Mutating a nanobody against a bacterial DUF302 protein

The target is a bacterial DUF302 domain-containing protein.

Target sequence: MNSALKTWLIPLALLTPALALTPQSPRPPLEFQVESRYDFDSTVAAIIAEAPAHKFTVLKVHEMSKTLAERGFPRKEPATIIEVCNAKAASTALNLDIRSGLMMPCPVMVYQKEGRTYVMTNDTRILSDFYTGGAPMKLTGQDVYLALTKILNAVKK

Starting nanobody, numbered sequentially along the chain like the target: QVQLQESGGGLVQAGGSLRLSCAASGRTYSILAMGWFRKAPGKEREFVAAINLRDGSTYYADSVKGRFAFSRDNAKNTVYLQMNSLKPEDTAVYYCVASLSVDGKYSPPELYNYWGQGTQVTVSS

This is the structural model for those sequences.
């Protein structure tokens, strides 16, 4: 009478390794972007000019390609990061979860690839997926997403 | 790349006036603030004045407040510093400066990414 113990181990072991080996689906992108109808320099200028209309202050412009070239790492194609801040949204998100400050200020990146100019930024709708704060954090992320979308759409093809 | 070109320096007697000009060229859309520093012989560089180009706010060192005033011509990417009631202690090389940042104080020289060549202002007694 020794056959009952062997049947209990085999089914569980076979199921567990198969589930553990299932590939994970790729994560959705954490960013969104548009292709600009303008060249690189005109796109950067237009984003800087548009941000205040949507309650964003432009705090800093990073001439990233210039910085990298000066340090011995030139790029063939330019890239610039524009730091924008909505103080009300930032205050709300920080009060809900201080770790949300790692997503601040919002970077708006302008870059060129294969002769085309693109503008991309973080999809702030994901804030409630990474941080606490429930419905208020979700609403804050959605409001910032909509405002950033309007800024990017100002240059969109 | 941004280039700054100063003009308007010179010799003036005490109590007189000068107007400094600074014209920016190149990728001027990235400039968020402009200002002036000065260096007199035997002294460290001293903050004089700055303007936030996004909202027009002005900032002055206490030693020049009430005597110096900013204006600007946005069409020419040019700022002006009107210097009135000049004193011998205002004698210095005046440097135009530009910053790609408005997040912080305006007086630290490390905040300024671009510097002009300087223009001499000499105030005789």
């Amino acid at each position: 009478m020794n056959s009952a113990l062997k049947t209990w181990l085999i089914p569980l072991a076979l199921l567990t390794p198969a589930l553990a080996l299932t590939p994970q689906s790729p994560r959705p992108p954490l960013e969104f972007q548009v292709e600009s109808r303008y060249d690189f320099d005109s796109t950067v200028a237009a984003i800087i000019a548009e941000a205040p209309a949507h309650k964003f202050t432009v705090l800093k412009v990073h001439e990233m390609s210039k910085t990298l070239a000066e340090r011995g790492f030139p790029r063939k194609e330019p890239a610039t990061i524009i730091e924008v801040c909505n103080a009300k949204a930032a205050s709300t998100a920080l009060n809900l979860d201080i770790r949300s400050g790692l997503m601040m200020p919002c970077p708006v990146m302008v870059y060129q690839k294969e002769g085309r100019t693109y503008v991309m930024t973080n999809d702030t709708r994901i804030l409630s997926d990474f941080y606490t704060g429930g419905a208020p954090m979700k609403l804050t992320g959605q409001d910032v997403y909509l405002a950033l979308t309007k800024i990017l759409n100002a240059v969109k093809k | 790349q941004v280039q700054l070109q100063e003009s308007g320096g010179g010799l003036v007697q005490a109590g007189g006036s000068l107007r400094l000009s600074c014209a920016a060229s190149g990728r001027t859309y990235s400039i968020l603030a402009m200002g002036w520093f000065r260096k007199a012989p035997g002294k460290e560089r001293e903050f004089v004045a700055a303007i936030n180009l996004r909202d027009g706010s002005t900032y002055y060192a206490d030693s020049v407040k009430g005597r110096f005033a900013f204006s600007r011509d946005n069409a020419k990417n040019t700022v002006y510093l009107q210097m009135n009631s000049l004193k011998p202690e205002d004698t210095a090389v005046y440097y135009c400066v530009a910053s790609l940042s408005v997040d912080g104080k305006y007086s630290p020289p490390e905040l300024y990414n671009y510097w002009g060549q300087g223009t001499q202002v000499t105030v005789s007694s």

All structures here are computed, and every statement about binding is a prediction drawn from a modelled interface, not a measurement.

The first step is L100M in the nanobody's CDR3, and predicted affinity decreases. In the starting design, Leu100 makes a backbone-to-backbone hydrogen bond with target Val61 and rests against target Glu63. Methionine has the same backbone groups, but the variant cannot be placed on the target with confidence. A more flexible side chain may steady this spot less well, though that is a guess. The starting design remains the baseline, meaning the best design so far and the one the next mutation is made on.

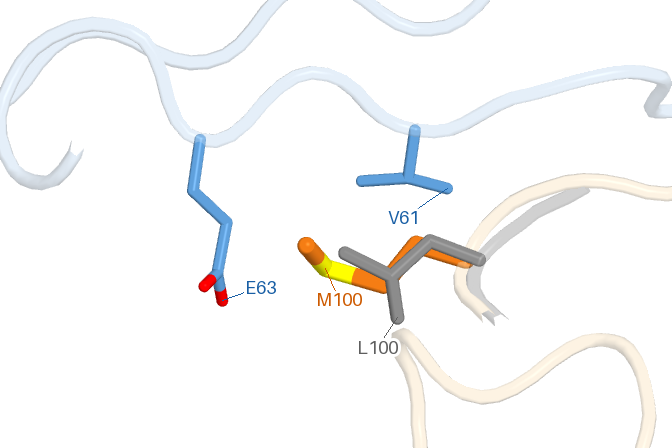
L100M beside target Val61 and Glu63, with the old side chain in gray, the new one in orange and target residues in blue. Here and below, any dashes link polar atoms that lie close in one sampled model; the text counts only contacts that most of the models share.

Next come R54Q in CDR2 and D103E in CDR3, and the pair is expected to enhance affinity. Arg54 hydrogen bonds to the backbone of target Ile48, in a helix. The shorter, neutral Gln54 bonds instead to the backbone of target Val58, in a strand, and also lies against that residue. A glutamine amide suits an exposed backbone because it can both donate and accept hydrogen bonds. Glu103 keeps the contact Asp103 has with target Leu59, but brings its negative charge near target Glu83. The glutamine looks like the more helpful change, although this step cannot separate the two. Both enter the baseline.

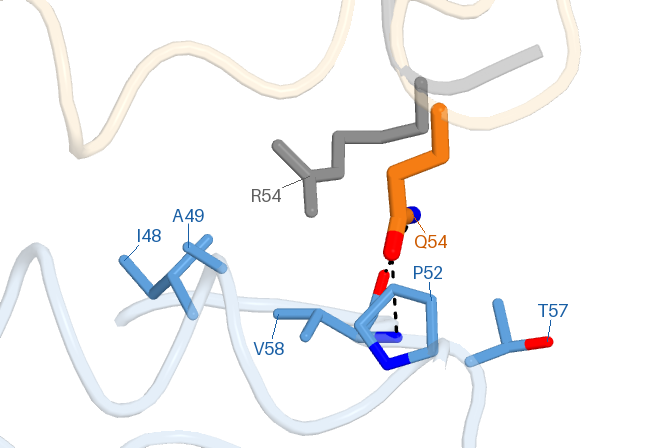
R54Q with target Ile48, Ala49, Pro52, Thr57 and Val58.

With L53V and Q54I together in CDR2, the modelled interaction gets much weaker. The nanobody's Leu53 has no lasting contact with the target, whereas Gln54 has its hydrogen bond to the target's Val58 backbone, which an isoleucine side chain cannot make. Two adjacent beta-branched residues might also bend the loop differently. The variant has no reliable docked structure to check either idea against, and it is dropped.

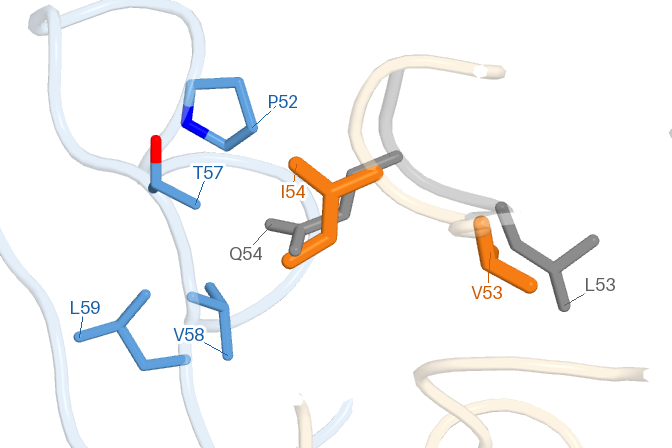
Q54I and L53V overlaid on the baseline's pose, with target Pro52, Thr57, Val58 and Leu59.

Combining S30V in CDR1 with L100F and V102L in CDR3 is predicted to destabilize the complex. In the baseline, Ser30 touches target Val61, while Leu100 and Val102 pair their backbones with target Val61 and Leu59, respectively. Backbone pairing needs close alignment, and bulkier side chains could disturb it. The variant's placement is uncertain, however, and no single mutation can be blamed. None is kept.

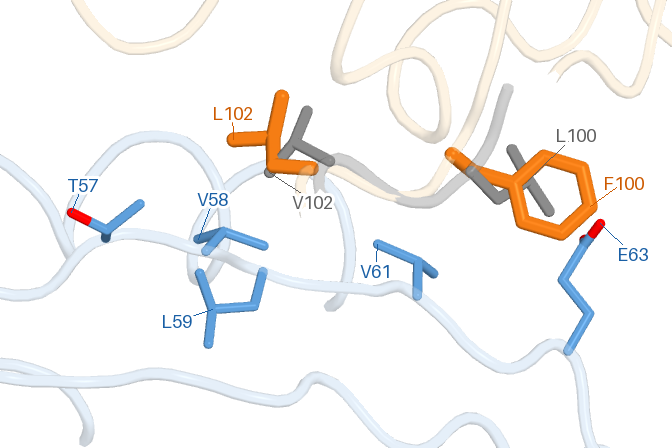
L100F and V102L near target Thr57, Val58, Leu59, Val61 and Glu63.

Q54L on its own makes predicted affinity decrease sharply, and the model no longer settles on a binding arrangement. Leucine is roughly the size of glutamine and could in principle still lie against target Val58, but its side chain has nothing to offer the backbone there. Since nothing else changes, the likely reading is that position 54 needs a polar group. Gln54 stays.

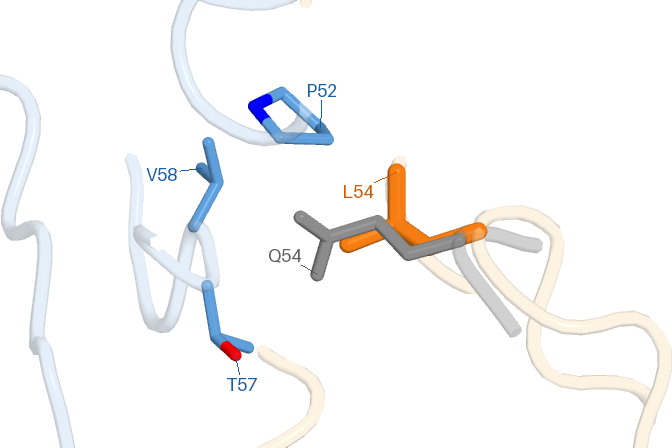
Q54L next to target Pro52, Thr57 and Val58.

The following step, E103L, ranks lower than the baseline. On paper it looks attractive: the nanobody's Glu103 touches the hydrophobic target Leu59 and sits near the like-charged target Glu83, so leucine should suit the first and remove any repulsion from the second. Yet the variant does not dock convincingly. The contacts don't explain this result, and Glu103 is retained.

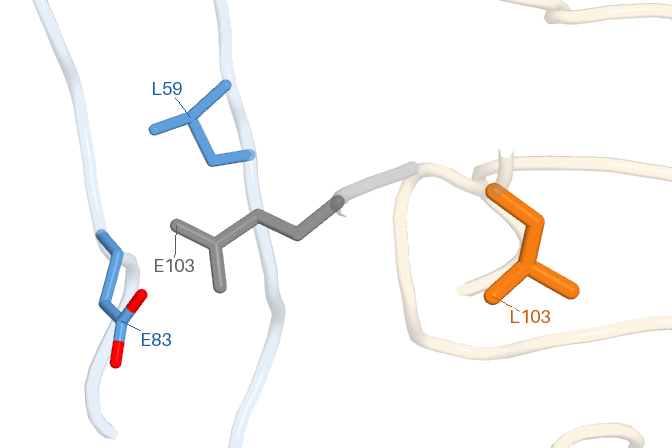
E103L superimposed on the baseline's pose, with target Leu59 and Glu83.

The triple mutation L53R, Q54V and L100R is expected to reduce affinity greatly. Arginine at nanobody position 100 could conceivably pair with target Glu63, which Leu100 touches, but there is no trustworthy model of the complex to show it. Val54 gives up the side-chain hydrogen bond to target Val58, and Arg53 adds charge where there was no stable target contact. Given the Q54L result, the valine may be enough to account for the loss, so little can be said about either arginine. The baseline is unchanged.

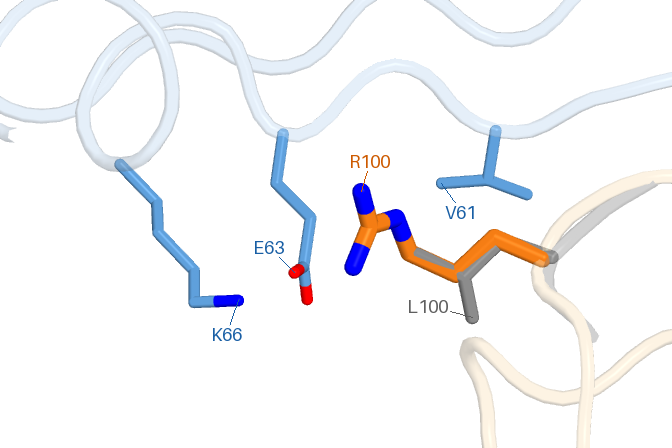
L100R laid over the baseline's pose, with target Val61, Glu63 and Lys66.

With Y114G in CDR3, the modelled interaction gets weaker. The nanobody's Tyr114 hydrogen bonds to target Glu63, a natural pairing of a phenolic hydroxyl and a carboxylate. Gly114 has no side chain and keeps no consistent contact with the target. The missing bond is the simplest explanation, though glycine may also loosen the base of the loop. The tyrosine stays.

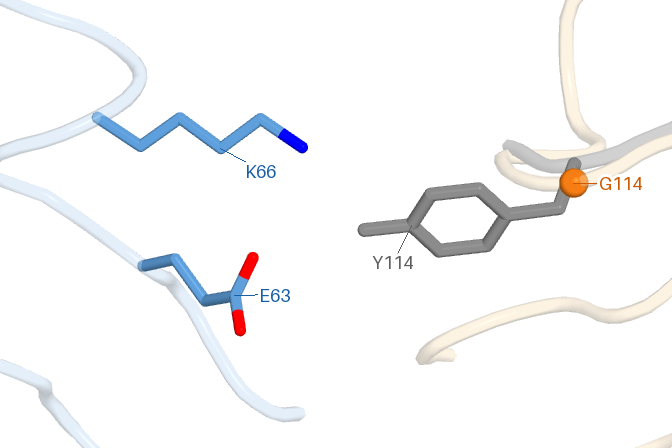
Y114G with target Glu63 and Lys66.

Making Y29I and L32I in CDR1 along with Q54W in CDR2 is predicted to destabilize the complex severely. In the baseline, Tyr29 hydrogen bonds to target Asp41 and lies along Asp41, Val44 and Ala45 of that helix. Leu32 sits against target Val58, Lys60 and Val61. The variant removes the tyrosine hydroxyl, moves the branch point at position 32 and puts a large ring in place of Gln54. Any of these could matter, and with no dependable bound structure they cannot be told apart. All are discarded.

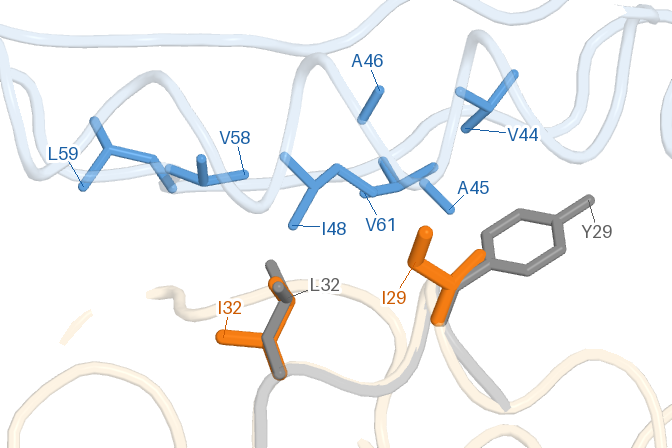
Y29I and L32I overlaid on the baseline's pose, with target Val44, Ala45, Ala46, Ile48, Val58, Leu59 and Val61.

Then comes S30W in CDR1, and predicted affinity increases. The small Ser30 touches only target Val61. Trp30 spreads across Phe40, Asp41, Val44 and Ala45 of the target helix, reaches target Glu63 and hydrogen bonds to the Asp41 backbone. Tryptophan seems well matched here, with a broad ring to cover nonpolar surface and an NH to donate to a carbonyl.

Its neighbors adjust as well. The nanobody's Arg27 gains a salt bridge with target Glu63, while Tyr29 loses its hydrogen bond and packing with target Asp41, and Gln1 leaves target Lys66. The trade is evidently favorable in the model, and Trp30 joins the baseline.

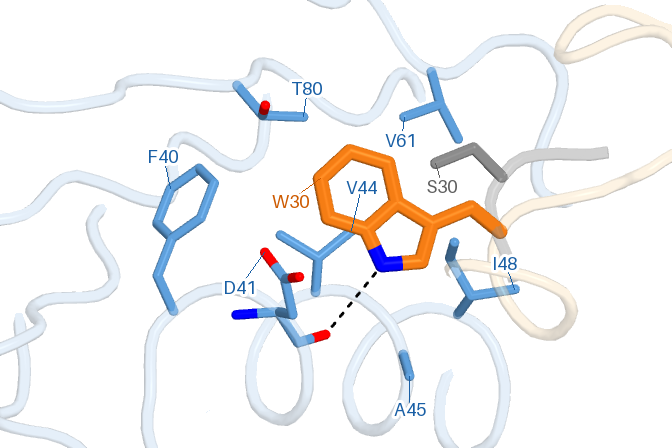
S30W among target Phe40, Asp41, Val44, Ala45, Ile48, Val61 and Thr80.

The single mutation R27Y ranks far lower. The nanobody's Arg27 lies against target Asp41 and forms salt bridges with both Asp41 and Glu63, linking the helix to a loop of the target. Tyrosine can hydrogen bond but has no positive charge to offer these acids, and the variant's position on the target becomes uncertain. This suggests that the charge pairing is important. Arg27 is kept.

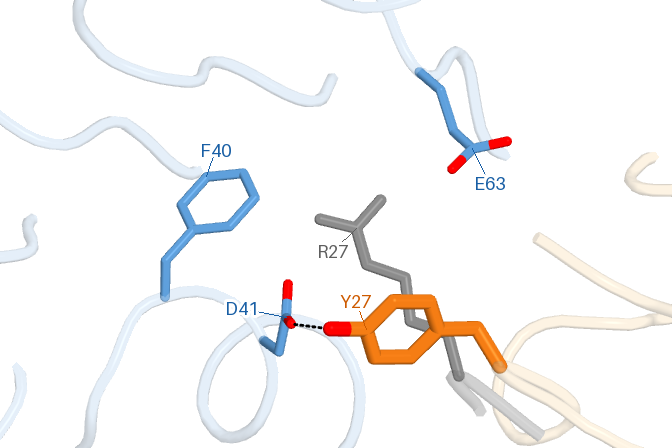
R27Y near target Phe40, Asp41 and Glu63.

For W30F, L100Q and E103M together, the modelled interaction becomes far weaker. Phe30 touches target Val61 and Glu63, but lacks the tryptophan's coverage of the helix and its hydrogen bond to the Asp41 backbone. The nanobody's Tyr29 returns to target Asp41 and Val44. Gln100 preserves the backbone pairing with target Val61 and adds a hydrogen bond to Glu63, and Met103 still touches target Leu59 without the like-charge clash. The visible losses center on position 30, which makes W30F the main suspect, though it is not tested alone. The baseline holds.

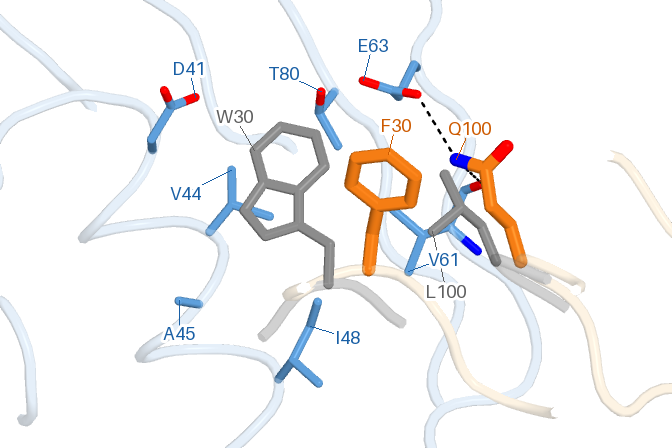
W30F and L100Q with target Asp41, Val44, Ala45, Ile48, Val61, Glu63 and Thr80.

Pairing L32I with Y114R is expected to reduce affinity by a wide margin. The baseline's Leu32 rests on target Val58 and Lys60, and its Tyr114 hydrogen bonds to target Glu63. Both swaps sound reasonable, since isoleucine is an isomer of leucine and arginine complements glutamate. Still, no well-defined complex emerges. Shape may matter more than chemical class at one or both positions, and neither mutation is carried forward.

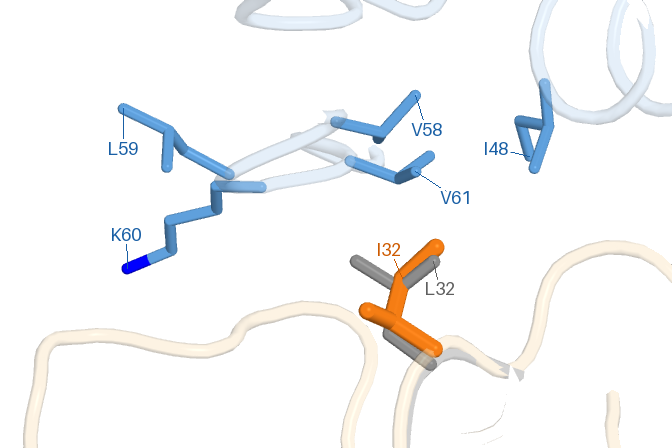
L32I with target Ile48, Val58, Leu59, Lys60 and Val61.

Y29L, by itself, is predicted to stabilize the complex. With Trp30 in place, the nanobody's Tyr29 only grazes target Ala45 and Ile48. Leu29 makes a proper contact with Ala45, and Trp30 gains one with target Val61. A plausible reading is that the tyrosine has become redundant, and a smaller nonpolar residue fits the helix better while letting the tryptophan settle. This variant becomes the baseline.

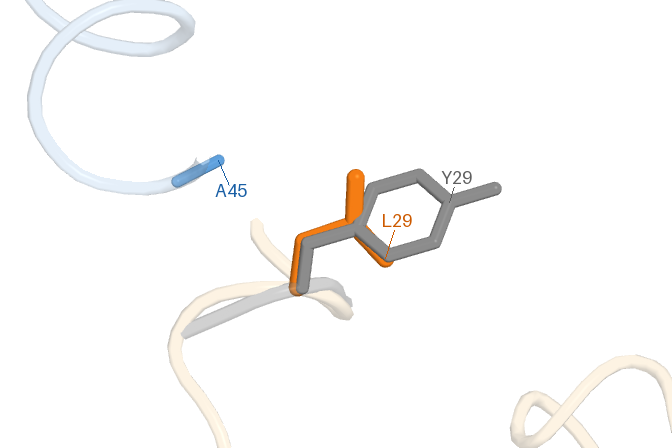
Y29L beside target Ala45.

L100M is now tried on this baseline, and predicted affinity is essentially unchanged. Met100 reproduces what Leu100 does, pairing its backbone with target Val61 and touching Val61 and Glu63, although Trp30 loses its own Val61 contact. The same mutation ranked lower in the starting design, so the remodelled interface may be more forgiving. With nothing gained, Leu100 stays.

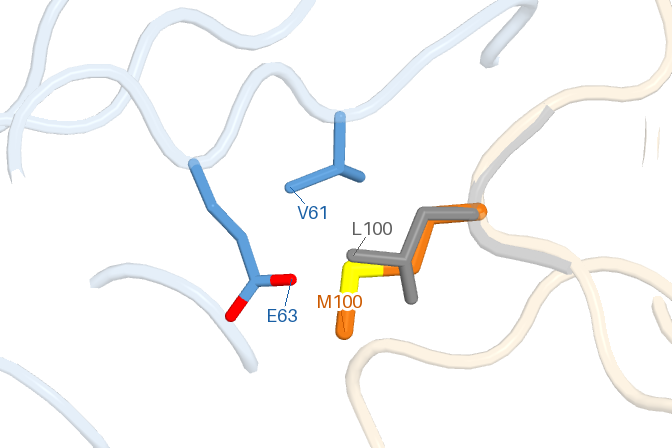
L100M against target Val61 and Glu63.

The set of A33V in CDR1 with K105P and P108S in CDR3 is expected to enhance affinity. None of these nanobody positions has a persistent target contact before or after, and the only contact change is that Trp30 no longer touches target Glu63. The interface therefore doesn't explain the gain. Moving a proline within CDR3 or adding bulk at position 33 might favor the bound loop shape, but that is speculation. All three are adopted together.

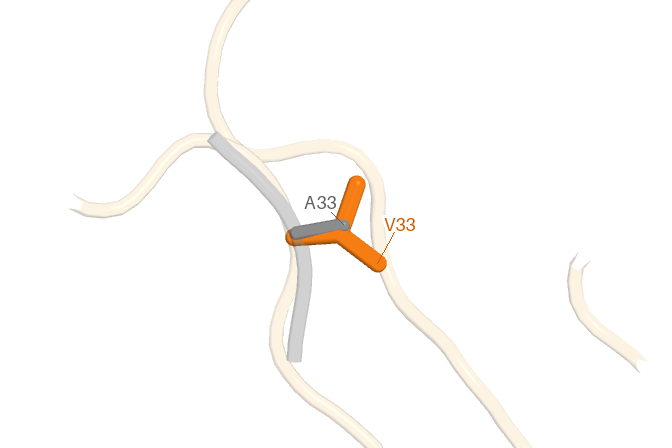
A33V, with no target residue close enough to be drawn.

On this new baseline, L100M ranks about the same. Met100 again keeps the backbone hydrogen bond to target Val61 and the contacts with Val61 and Glu63. Elsewhere, the nanobody's Gln1 picks up target Lys66, and Trp30 picks up target Glu63 and Thr80. Extra contacts in a model evidently need not raise predicted affinity. Leucine is retained.

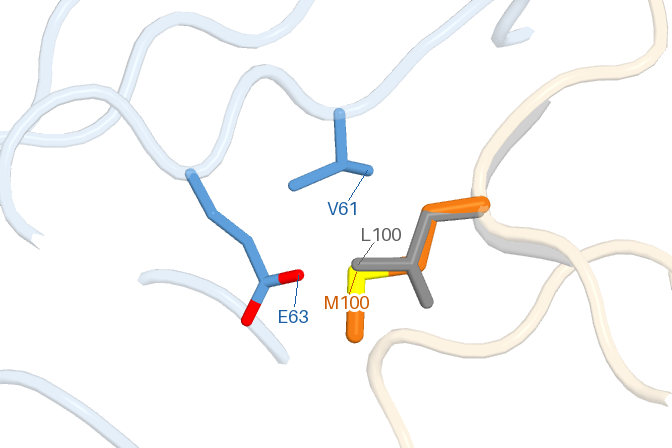
L100M alongside target Val61 and Glu63.

With L32W, predicted affinity decreases steeply. The nanobody's Leu32 fits against Val58 and Lys60 on the target strand, and the tryptophan variant finds no clear way to sit on the target. The ring is probably too large for this spot, so the residue that helps at position 30 does not transfer to position 32. The mutation is not kept.

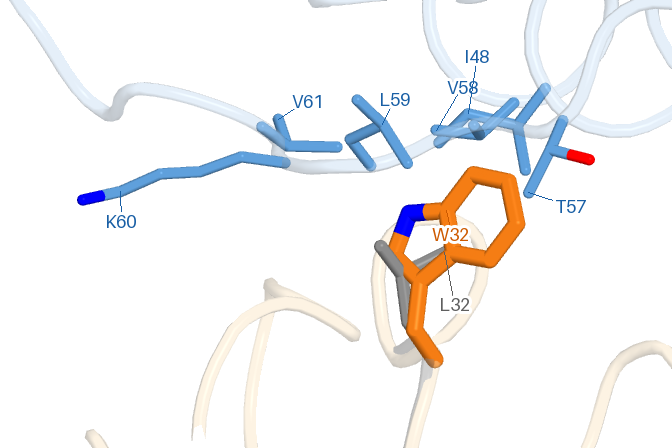
L32W superimposed on the baseline's pose, with target Ile48, Thr57, Val58, Leu59, Lys60 and Val61.

The best design overall carries Y29L, S30W, A33V, R54Q, D103E, K105P and P108S. It ranks far higher than the starting nanobody, and its interface is predicted with confidence.

Final sequence: QVQLQESGGGLVQAGGSLRLSCAASGRTLWILVMGWFRKAPGKEREFVAAINLQDGSTYYADSVKGRFAFSRDNAKNTVYLQMNSLKPEDTAVYYCVASLSVEGPYSSPELYNYWGQGTQVTVSS

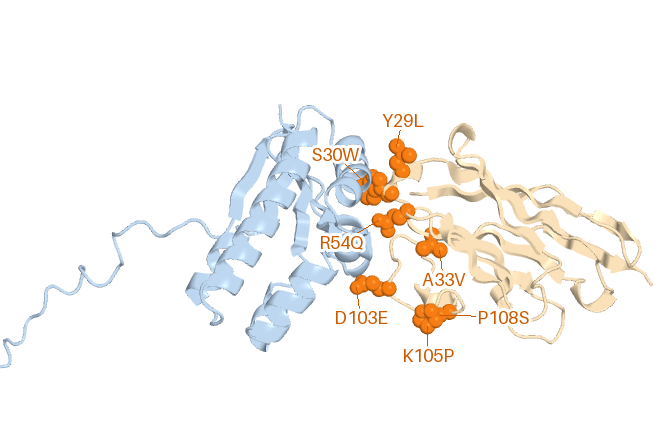
The whole final complex, with the target in pale blue, the nanobody in pale orange and the side chains that differ from the start as orange spheres.

The predictions favor a binder that covers both the target's helix from Phe40 to Ile48 and its strand from Val58 to Val61. For the helix, they favor tryptophan at nanobody position 30, supplying broad packing and a hydrogen bond to the Asp41 backbone, with the smaller Leu29 beside it on target Ala45. The target's acidic Asp41 and Glu63 are best met by the positive charge of Arg27, while Tyr114 hydrogen bonds to target Glu63 and Lys66.

Along the strand, the favored arrangement has the nanobody's Leu100, Ser101 and Val102 hydrogen bonding to the backbone of target Val61 and Leu59. Position 100 takes leucine, or methionine once the rest is improved. Position 32 favors leucine against target Val58 and Lys60, and position 54 a polar side chain such as glutamine that can bond to the target's Val58 backbone. The predictions argue against hydrophobic replacements at 54, tryptophan at 32, and losing the charge at 27 or the side chain at 114. They also prefer Glu103 to leucine despite the nearby target Glu83, so an apparent charge clash is not reason enough to remove a residue.